# Mutating a minibinder against an AbiEii/AbiGii family toxin

The target was a bacterial nucleotidyl transferase of the AbiEii/AbiGii toxin family.

Target sequence: MPKTNSYLDLVGLLSKDLESHGFRPTLVGGMALVLMGSPRVTNDFDFLVSLKDLLVDTVVEVLYKHGFQLISKFNEKREVLRTIDNPRIAAARLNMDKPASAYFYHPQTELKVDLLFDFPFPASEVAGRALEIKVKHYTFRVASRDDLIRMKEIAYSDRKSASDAQDLEFLKGTIK

Starting binder: METVDIPAPDQEAALRILQQRLVARGFPPNLGLFVVPSGPDEYDVLVIYRWPDSPPDDPEPDPKRLRLRVRR

Modelled complex:
Amino acid sequence: MPKTNSYLDLVGLLSKDLESHGFRPTLVGGMALVLMGSPRVTNDFDFLVSLKDLLVDTVVEVLYKHGFQLISKFNEKREVLRTIDNPRIAAARLNMDKPASAYFYHPQTELKVDLLFDFPFPASEVAGRALEIKVKHYTFRVASRDDLIRMKEIAYSDRKSASDAQDLEFLKGTIK
Amino acid sequence: METVDIPAPDQEAALRILQQRLVARGFPPNLGLFVVPSGPDEYDVLVIYRWPDSPPDDPEPDPKRLRLRVRR
């Protein structure tokens, strides 16, 4: 794929394919904040997905179909150091480790997608409270302000970070 | 597509300057930036914004696309 293709096309098509399988992808994290009007910089998409009656193998097949690969190692500067080429190996690792989240990398565009597997809240419940936001000709399901606050408060409870505090201030200070 | 050259010591500083310049040009201050590398010290940027007076159910404006070059 040429580098000049819309990044929204790549992620929009991925999101639609995840939806068609019943994963109910919901945008959270930095991109959700941008779409709610936060003056933020972000370089990835964070989706909360439901694995209720679905196999993680299917999630992996969808991600690899769209050119993403599971990230297996970051360097200390959070740059991607290694990915897994083989979707069967990636699925086997996720089935063994059963992590709360997994990071995927699209080498041609350098986009990253983080999938959170019913974490910290059930994806179906968050999706039920979510709103739809159109960007160009793509529609994204975006977590509600209240759910974004809840998620950010969990993240902030660790010893972090001026950015998490700023995100909470935005979410709690905006009454629209 | 517009290209913006910004003298700055790093990407983070350049992006803050870019946000300030866009607001000075009349973009709303709540604009967000989605940033992807496109080369050494070069980034593709989508400017995502919503006018504060638009009805809440109107679609967002199409993102503005630009290229950022950081001049260290």
């Amino acid at each position: 794929m040429p580098k000049t293709n819309s990044y929204l096309d790549l992620v929009g098509l991925l999101s639609k394919d995840l939806e068609s399988h019943g994963f109910r992808p919901t945008l959270v994290g930095g991109m959700a904040l941008v779409l709610m009007g936060s003056p933020r910089v972000t370089n990835d998409f964070d989706f909360l997905v439901s694995l209720k009656d679905l196999l993680v193998d299917t999630v992996v097949e969808v991600l690899y179909k769209h050119g993403f690969q599971l990230i297996s190692k970051f360097n200390e500067k959070r740059e991607v150091l290694r990915t897994i080429d083989n979707p069967r190996i990636a699925a086997a690792r996720l089935n063994m480790d059963k992590p709360a989240s997994a990071y995927f990398y699209h080498p041609q565009t350098e986009l990253k997608v983080d999938l959170l597997f019913d974490f910290p809240f059930p994806a179906s419940e968050v999706a039920g409270r979510a709103l739809e936001i159109k960007v160009k000709h793509y529609t994204f399901r975006v977590a509600s302000r209240d759910d974004l606050i809840r998620m950010k408060e969990i993240a902030y409870s660790d010893r972090k970070s001026a950015s998490d505090a700023q995100d909470l201030e935005f979410l709690k200070g905006t009454i629209k | 597509m517009e290209t913006v050259d910004i003298p700055a010591p790093d990407q983070e500083a350049a992006l803050r300057i870019l946000q300030q310049r866009l607001v000075a040009r009349g973009f709303p201050p709540n604009l967000g930036l989605f940033v992807v590398p496109s080369g050494p010290d070069e980034y593709d940027v989508l400017v995502i914004y919503r006018w504060p007076d638009s009805p809440p159910d109107d679609p967002e404006p199409d993102p503005k696309r630009l290229r950022l070059r950081v001049r260290r």

All structures and binding effects here were computed rather than measured, and may be mistaken.

## Candidate 1: alanine in place of Leu31, leucine in place of Val36

Binder Leu31 grazed target Ser38, Pro39 and Arg40, while binder Val36 rested on target Tyr7. With both mutations, computed binding went up, making this candidate the parent, the design carried forward. Ala31 made little contact, but Leu36 reached target Leu111 as well as Tyr7. Its longer hydrophobic side chain may have helped, though neither mutation was tested alone.

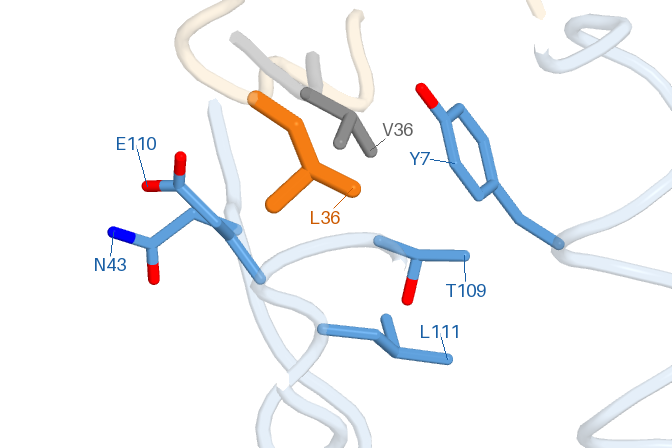
Leucine (orange) in place of Val36 (gray), with target residues in blue, including Tyr7 and Leu111. Dashes in these pictures mark polar contacts in a single prediction; the description keeps to bonds found in a majority of the models.

## Candidate 2: aspartate in place of Gly32, histidine in place of Leu33, leucine in place of Arg65

Gly32 skimmed the target, Leu33 formed backbone hydrogen bonds with target Arg40 and Thr42, and Arg65 contacted target Lys3 and Thr4. Computed binding went down sharply. The binder could not be placed reliably, so no contacts could explain the loss.

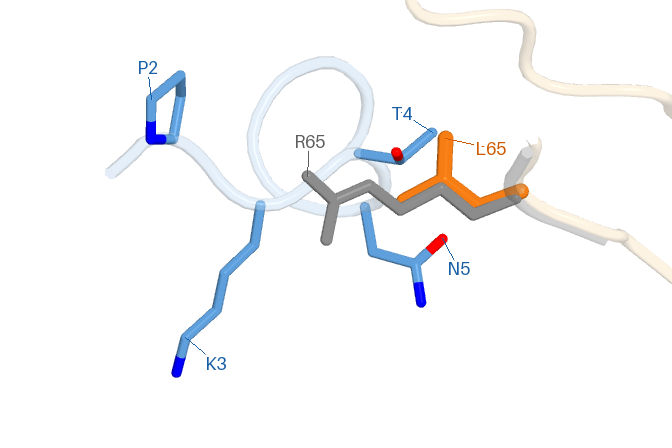
Leucine in place of Arg65, overlaid on the parent's pose near target Lys3 and Thr4.

## Candidate 3: leucine in place of Pro61

Pro61, in the binder's fourth strand, had no lasting target contact. Computed binding went up, and the mutation was kept. Leu61 nestled against target Leu35, Ile133 and Val135 and hydrogen-bonded, backbone to backbone, with target Lys134. Leucine probably helped by supplying both hydrophobic bulk and the backbone NH that proline lacks.

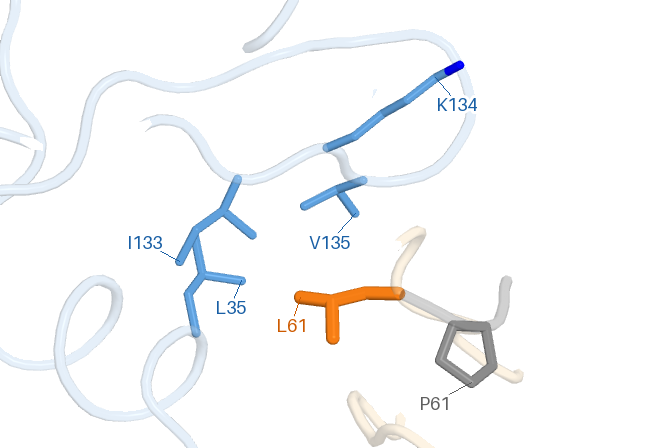
Leucine in place of Pro61 near target Leu35, Lys134 and Val135, with the old binder overlaid on the new pose.

## Candidate 4: proline in place of Arg65

By now, binder Arg65 only brushed target Thr4, Asn5 and Ser6. The mutation sent computed binding up and joined the parent. Pro65 hardly met the target either, but binder Leu15 gained contact with target Val41, so a shift in seating may have contributed.

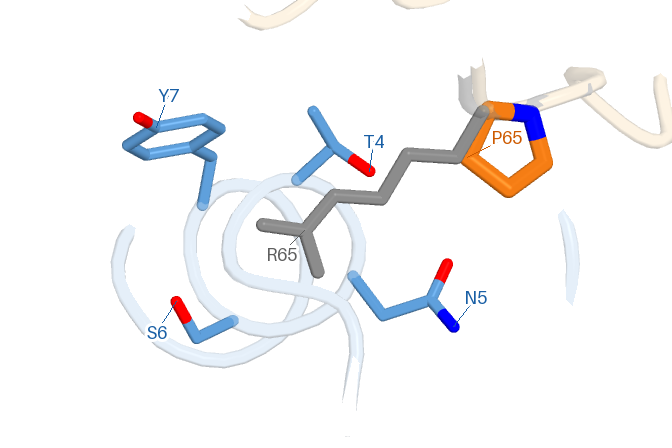
Proline in place of Arg65, near target Thr4 and Asn5.

## Candidate 5: isoleucine in place of Thr3, arginine in place of Gln19, alanine in place of Pro63

Thr3 had no steady partner, Gln19 on the helix grazed target Pro39 and Val41, and Pro63 lay against target Leu8, Val135 and Lys136. Computed binding went up, and all three mutations stayed. Arg19 leaned on target Pro39 and hydrogen-bonded to its backbone, Ala63 retained only target Lys136, and Ile3 remained unengaged. Arginine's long reach was a plausible but unisolated contributor.

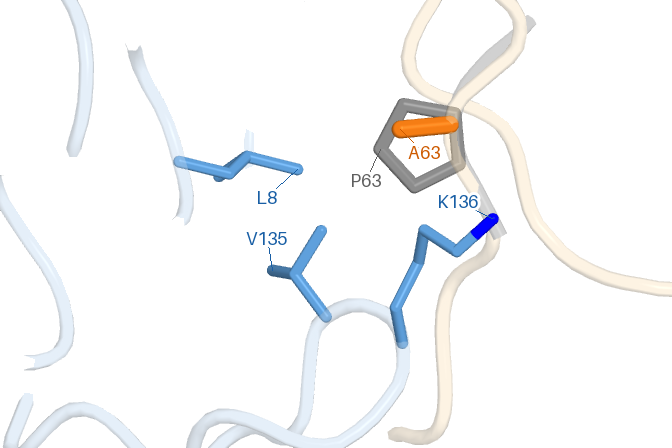
Alanine in place of Pro63, near target Leu8, Val135 and Lys136.

## Candidate 6: tryptophan in place of Glu60, glutamate in place of Ala63, histidine in place of Leu66

Glu60 rested on target Lys134, Ala63 on target Lys136, and Leu66 brushed target Thr4. Together the mutations brought computed binding down. Trp60 found target Val34, Leu35 and Val135, but Glu63 and His66 held no contacts, and binder Pro59 lost its backbone bond to target Lys134. Those losses perhaps outweighed the added packing.

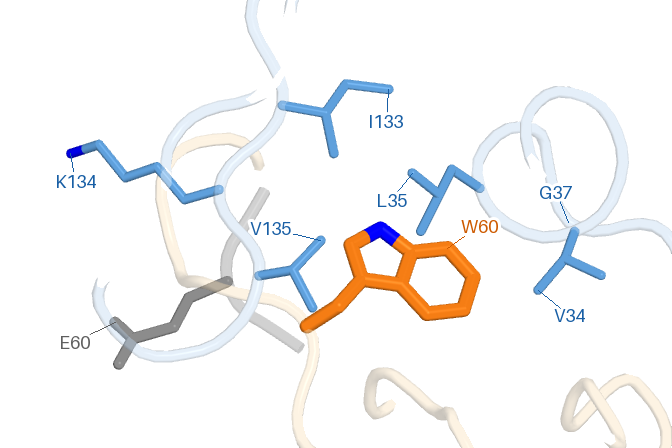
Tryptophan in place of Glu60 near target Val34, Leu35 and Val135, with the old binder overlaid on the new pose.

## Candidate 7: isoleucine in place of Leu46

Leu46, in the binder's third strand, sat against target Leu8. Computed binding held roughly steady, and the parent was retained. Ile46 touched target Tyr7 too, apparently to little benefit.

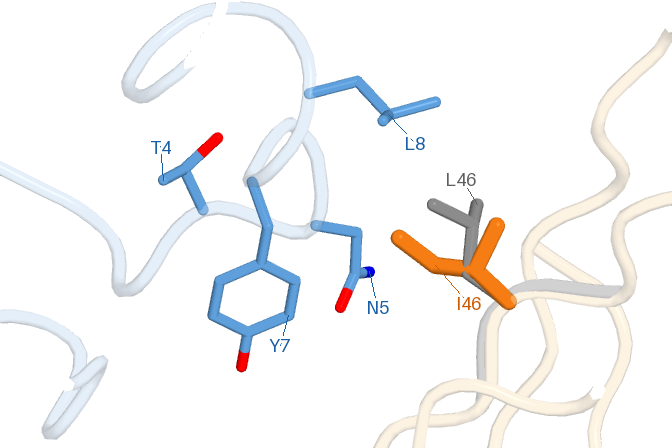
Isoleucine in place of Leu46, near target Tyr7 and Leu8.

## Candidate 8: leucine in place of Asn30

From a binder loop, Asn30 hydrogen-bonded to the backbone of target Gly37. Computed binding went down steeply. Leu30 found no partner, and binder Leu33 lost its backbone bond to target Arg40. Asparagine's polar amide probably anchored the loop and steadied the neighboring strand.

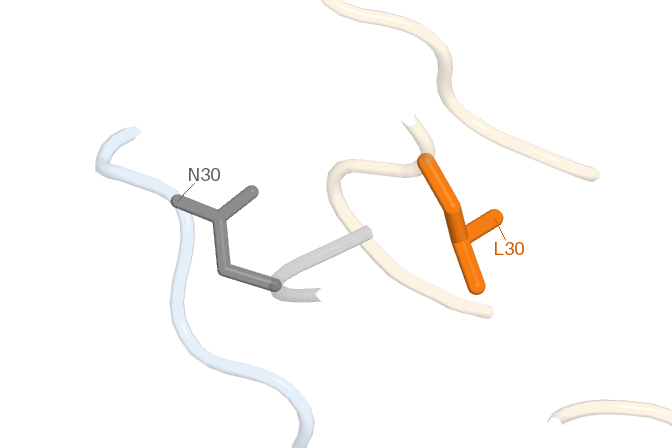
Leucine in place of Asn30, with the old binder overlaid on the new pose and no target residue nearby.

## Candidate 9: valine in place of Ile6, glutamate in place of Gln20

Neither Ile6, in the binder's first strand, nor Gln20, on its helix, consistently touched the target. Computed binding went up, giving a new parent. The replacements also stayed clear, while binder Arg50 regained a hydrogen bond to the backbone of target Leu35. Any effect was presumably indirect.

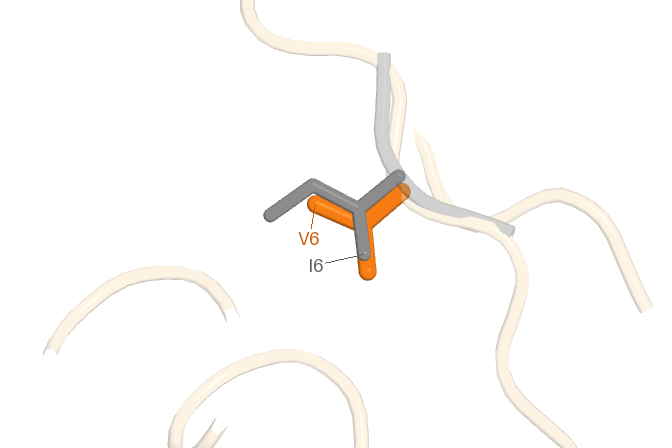
Valine in place of Ile6, with no target residue nearby.

## Candidate 10: lysine in place of Gln11, isoleucine in place of Leu46, aspartate in place of Glu60

Gln11 was unengaged, Leu46 now only grazed target Leu8, and Glu60 lay on target Lys134. Computed binding went down. Ile46 added packing and Asp60 kept its partner, but binder Arg50 lost its hydrogen bond. The contacts singled out no culprit.

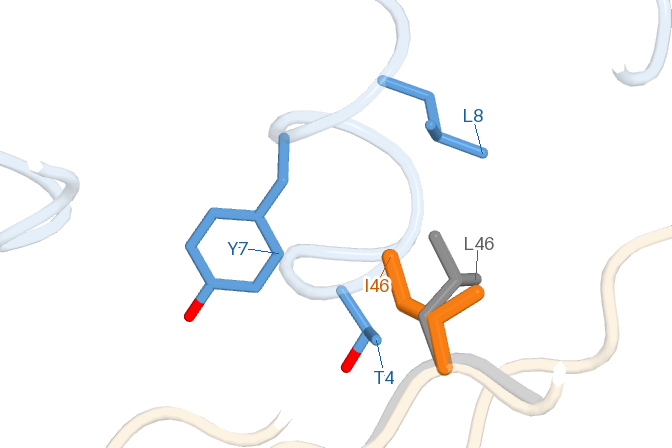
Isoleucine in place of Leu46, beside target Thr4, Tyr7 and Leu8.

## Candidate 11: phenylalanine in place of Arg19, isoleucine in place of Val35

Arg19 held target Pro39, while Val35 touched target Val41 and paired backbones with target Thr42. This pair took computed binding down. Ile35 preserved valine's contacts, but Phe19 made none, and binder Asn30 and Arg50 lost their hydrogen bonds. Removing arginine's hydrogen-bond donor seemed the likelier cause.

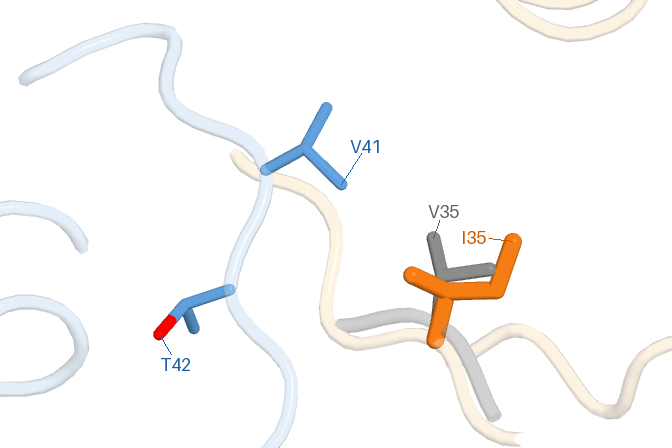
Isoleucine in place of Val35, beside target Val41 and Thr42.

## Candidate 12: aspartate in place of Glu60

Glu60, in a binder loop, leaned on target Lys134. With this single mutation, computed binding went down. Asp60 still touched that lysine, so the contacts gave no explanation; possibly the shorter side chain positioned its charge less well.

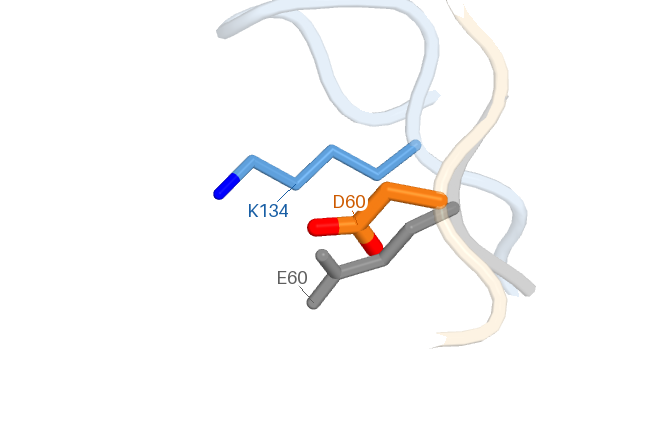
Aspartate in place of Glu60, beside target Lys134.

## Candidate 13: phenylalanine in place of Val35, histidine in place of Asp44, threonine in place of Ile48

Val35 contacted target Val41 and Thr42, binder Asp44 hydrogen-bonded to target Tyr7, and Ile48 covered target Met31 and Val34. Computed binding went far down. Phe35 broadened its contacts, but His44 lacked the hydrogen bond and Thr48 scarcely reached the target. Small, polar threonine probably suited that hydrophobic patch poorly, though any of the three could have hurt.

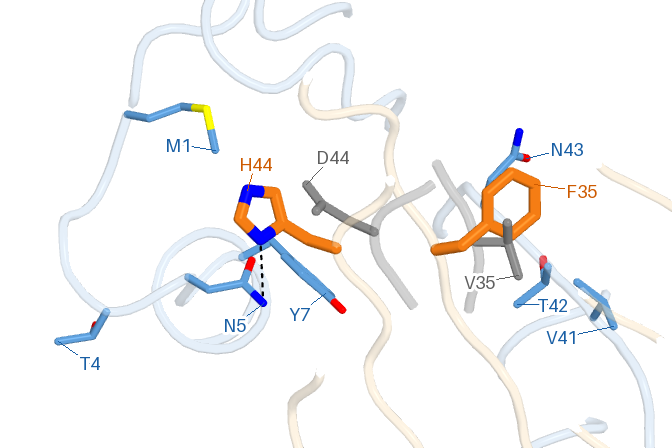
Phenylalanine in place of Val35 and histidine in place of Asp44, near target Tyr7, Val41 and Thr42.

## Candidate 14: arginine in place of Ala63

Binder Ala63 sat against target Lys136. The mutation drove computed binding down by a wide margin. Arg63 hydrogen-bonded to target Asn5 but put its positive charge beside the lysine's, and binder Leu61 slipped off target Val135. Repulsion was a likely cause.

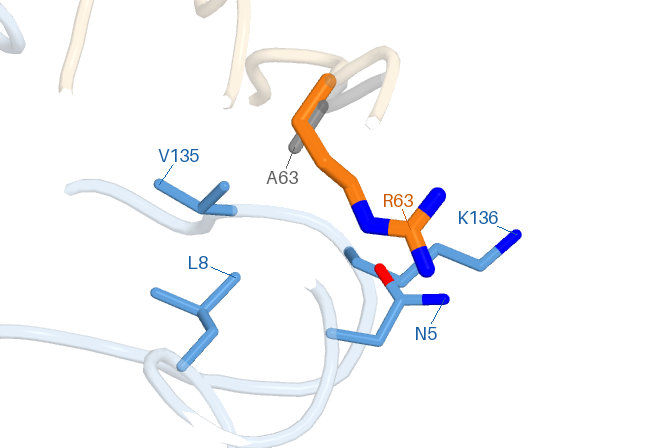
Arginine in place of Ala63, near target Asn5 and Lys136.

## Candidate 15: asparagine in place of Phe34, threonine in place of Arg50

Phe34 lay among target Tyr7, Met31, Thr42 through Phe45, and Leu111; Arg50 bonded to the backbone of target Leu35. Computed binding went down heavily. Asn34 hydrogen-bonded to target Tyr7 but covered much less, and Thr50 lost contact. Polar bonds apparently could not make up for losing both the ring and the arginine.

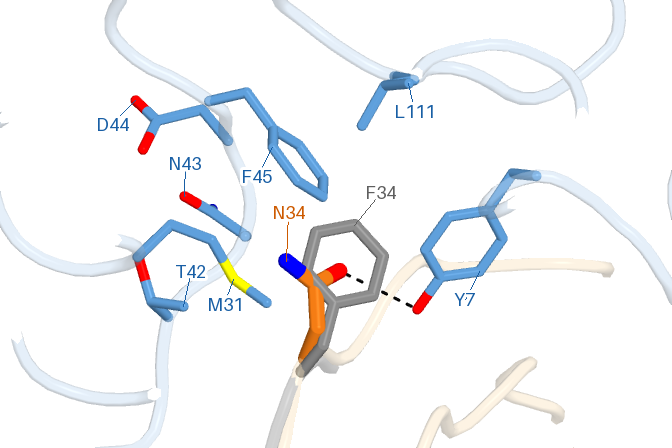
Asparagine in place of Phe34, near target Tyr7, Met31, Phe45 and Leu111.

## Candidate 16: isoleucine in place of Leu46, aspartate in place of Glu60

Leu46 skimmed target Leu8, and Glu60 touched target Lys134. Computed binding went down. Ile46 settled on target Tyr7 and Leu8, and Asp60 kept its contact. The earlier single mutations pointed to aspartate as the probable liability.

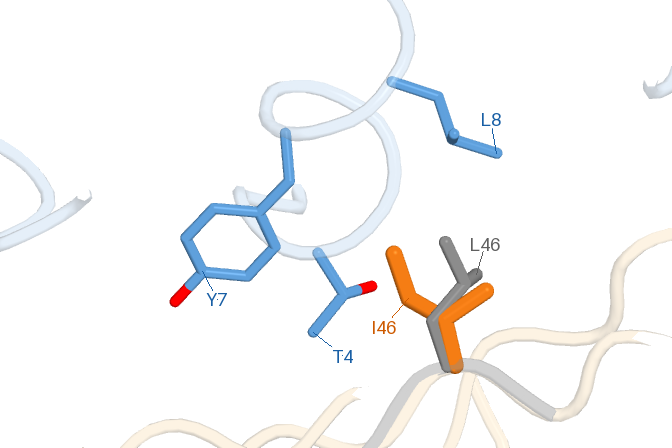
Isoleucine in place of Leu46, near target Thr4, Tyr7 and Leu8.

## Candidate 17: lysine in place of Arg19, glutamate in place of Asp44, proline in place of Ile48

Binder Arg19 and Asp44 hydrogen-bonded to target Pro39 and Tyr7, respectively, and Ile48 covered target Met31 and Val34. Computed binding went a long way down. Both bonds vanished, and Pro48 traded target Met31 for Leu35. Proline may also have distorted the third strand.

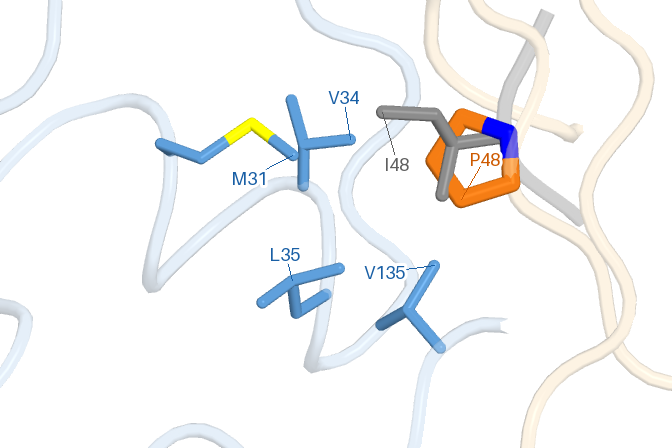
Proline in place of Ile48, near target Met31, Val34 and Leu35.

## Candidate 18: lysine in place of Arg19, methionine in place of Ile48, phenylalanine in place of Leu61

Arg19 held target Pro39, Ile48 touched target Met31 and Val34, and Leu61 touched target Leu35 and Val135. The combination moved computed binding down. Lys19 kept the hydrogen bond without the packing, Met48 missed target Met31, and Phe61 added target Ile133. Binder Asp62 lost its salt bridge to target Lys136, suggesting that the new shapes disturbed their neighbors.

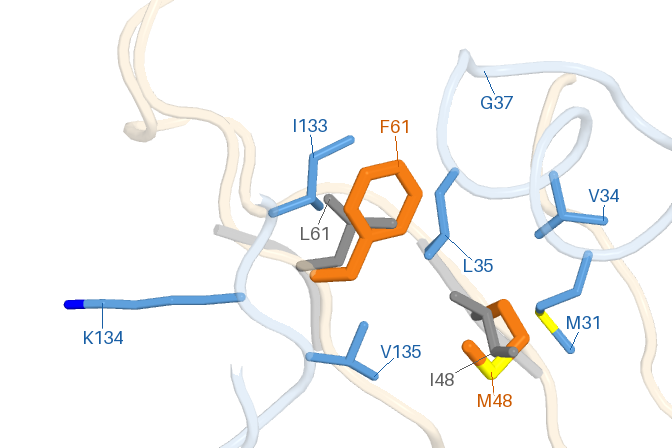
Phenylalanine in place of Leu61 and methionine in place of Ile48, near target Val34, Leu35 and Val135.

## What this target wants from a binder

Candidate 9, carrying the mutations of candidates 1, 3, 4 and 5 alongside its own, was the best design, with computed binding far above the start.

Final binder: MEIVDVPAPDQEAALRILRERLVARGFPPNAGLFVLPSGPDEYDVLVIYRWPDSPPDDPELDAKPLRLRVRR

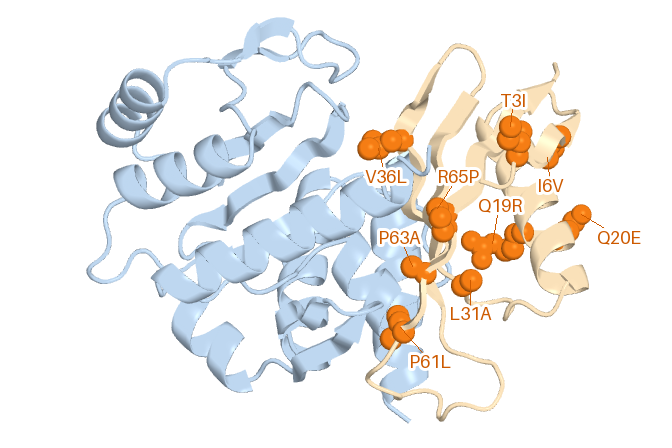
The final complex, with the target pale blue, the binder pale orange and mutated side chains as orange spheres.

The predictions favored backbone pairing in two places: binder Leu33 and Val35 along target Arg40 to Thr42, and binder Pro59 and Leu61 along target Lys134 to Lys136. Around these, they favored hydrophobic binder side chains: aromatic Phe34 and aliphatic Leu36, Ile48 and Leu61.

The preferred polar contacts came from binder Arg19, Asn30 and Arg50 bonding to target backbone, binder Asp44 meeting target Tyr7, and binder Glu60 and Asp62 beside the target's lysines. Small, neutral alanine suited binder position 63.

The predictions argued against arginine at 63, leucine at 30 and aspartate at 60, and, less certainly, against replacing binder Phe34 or Ile48. Extra contacts often failed to raise computed binding when existing hydrogen bonds were lost.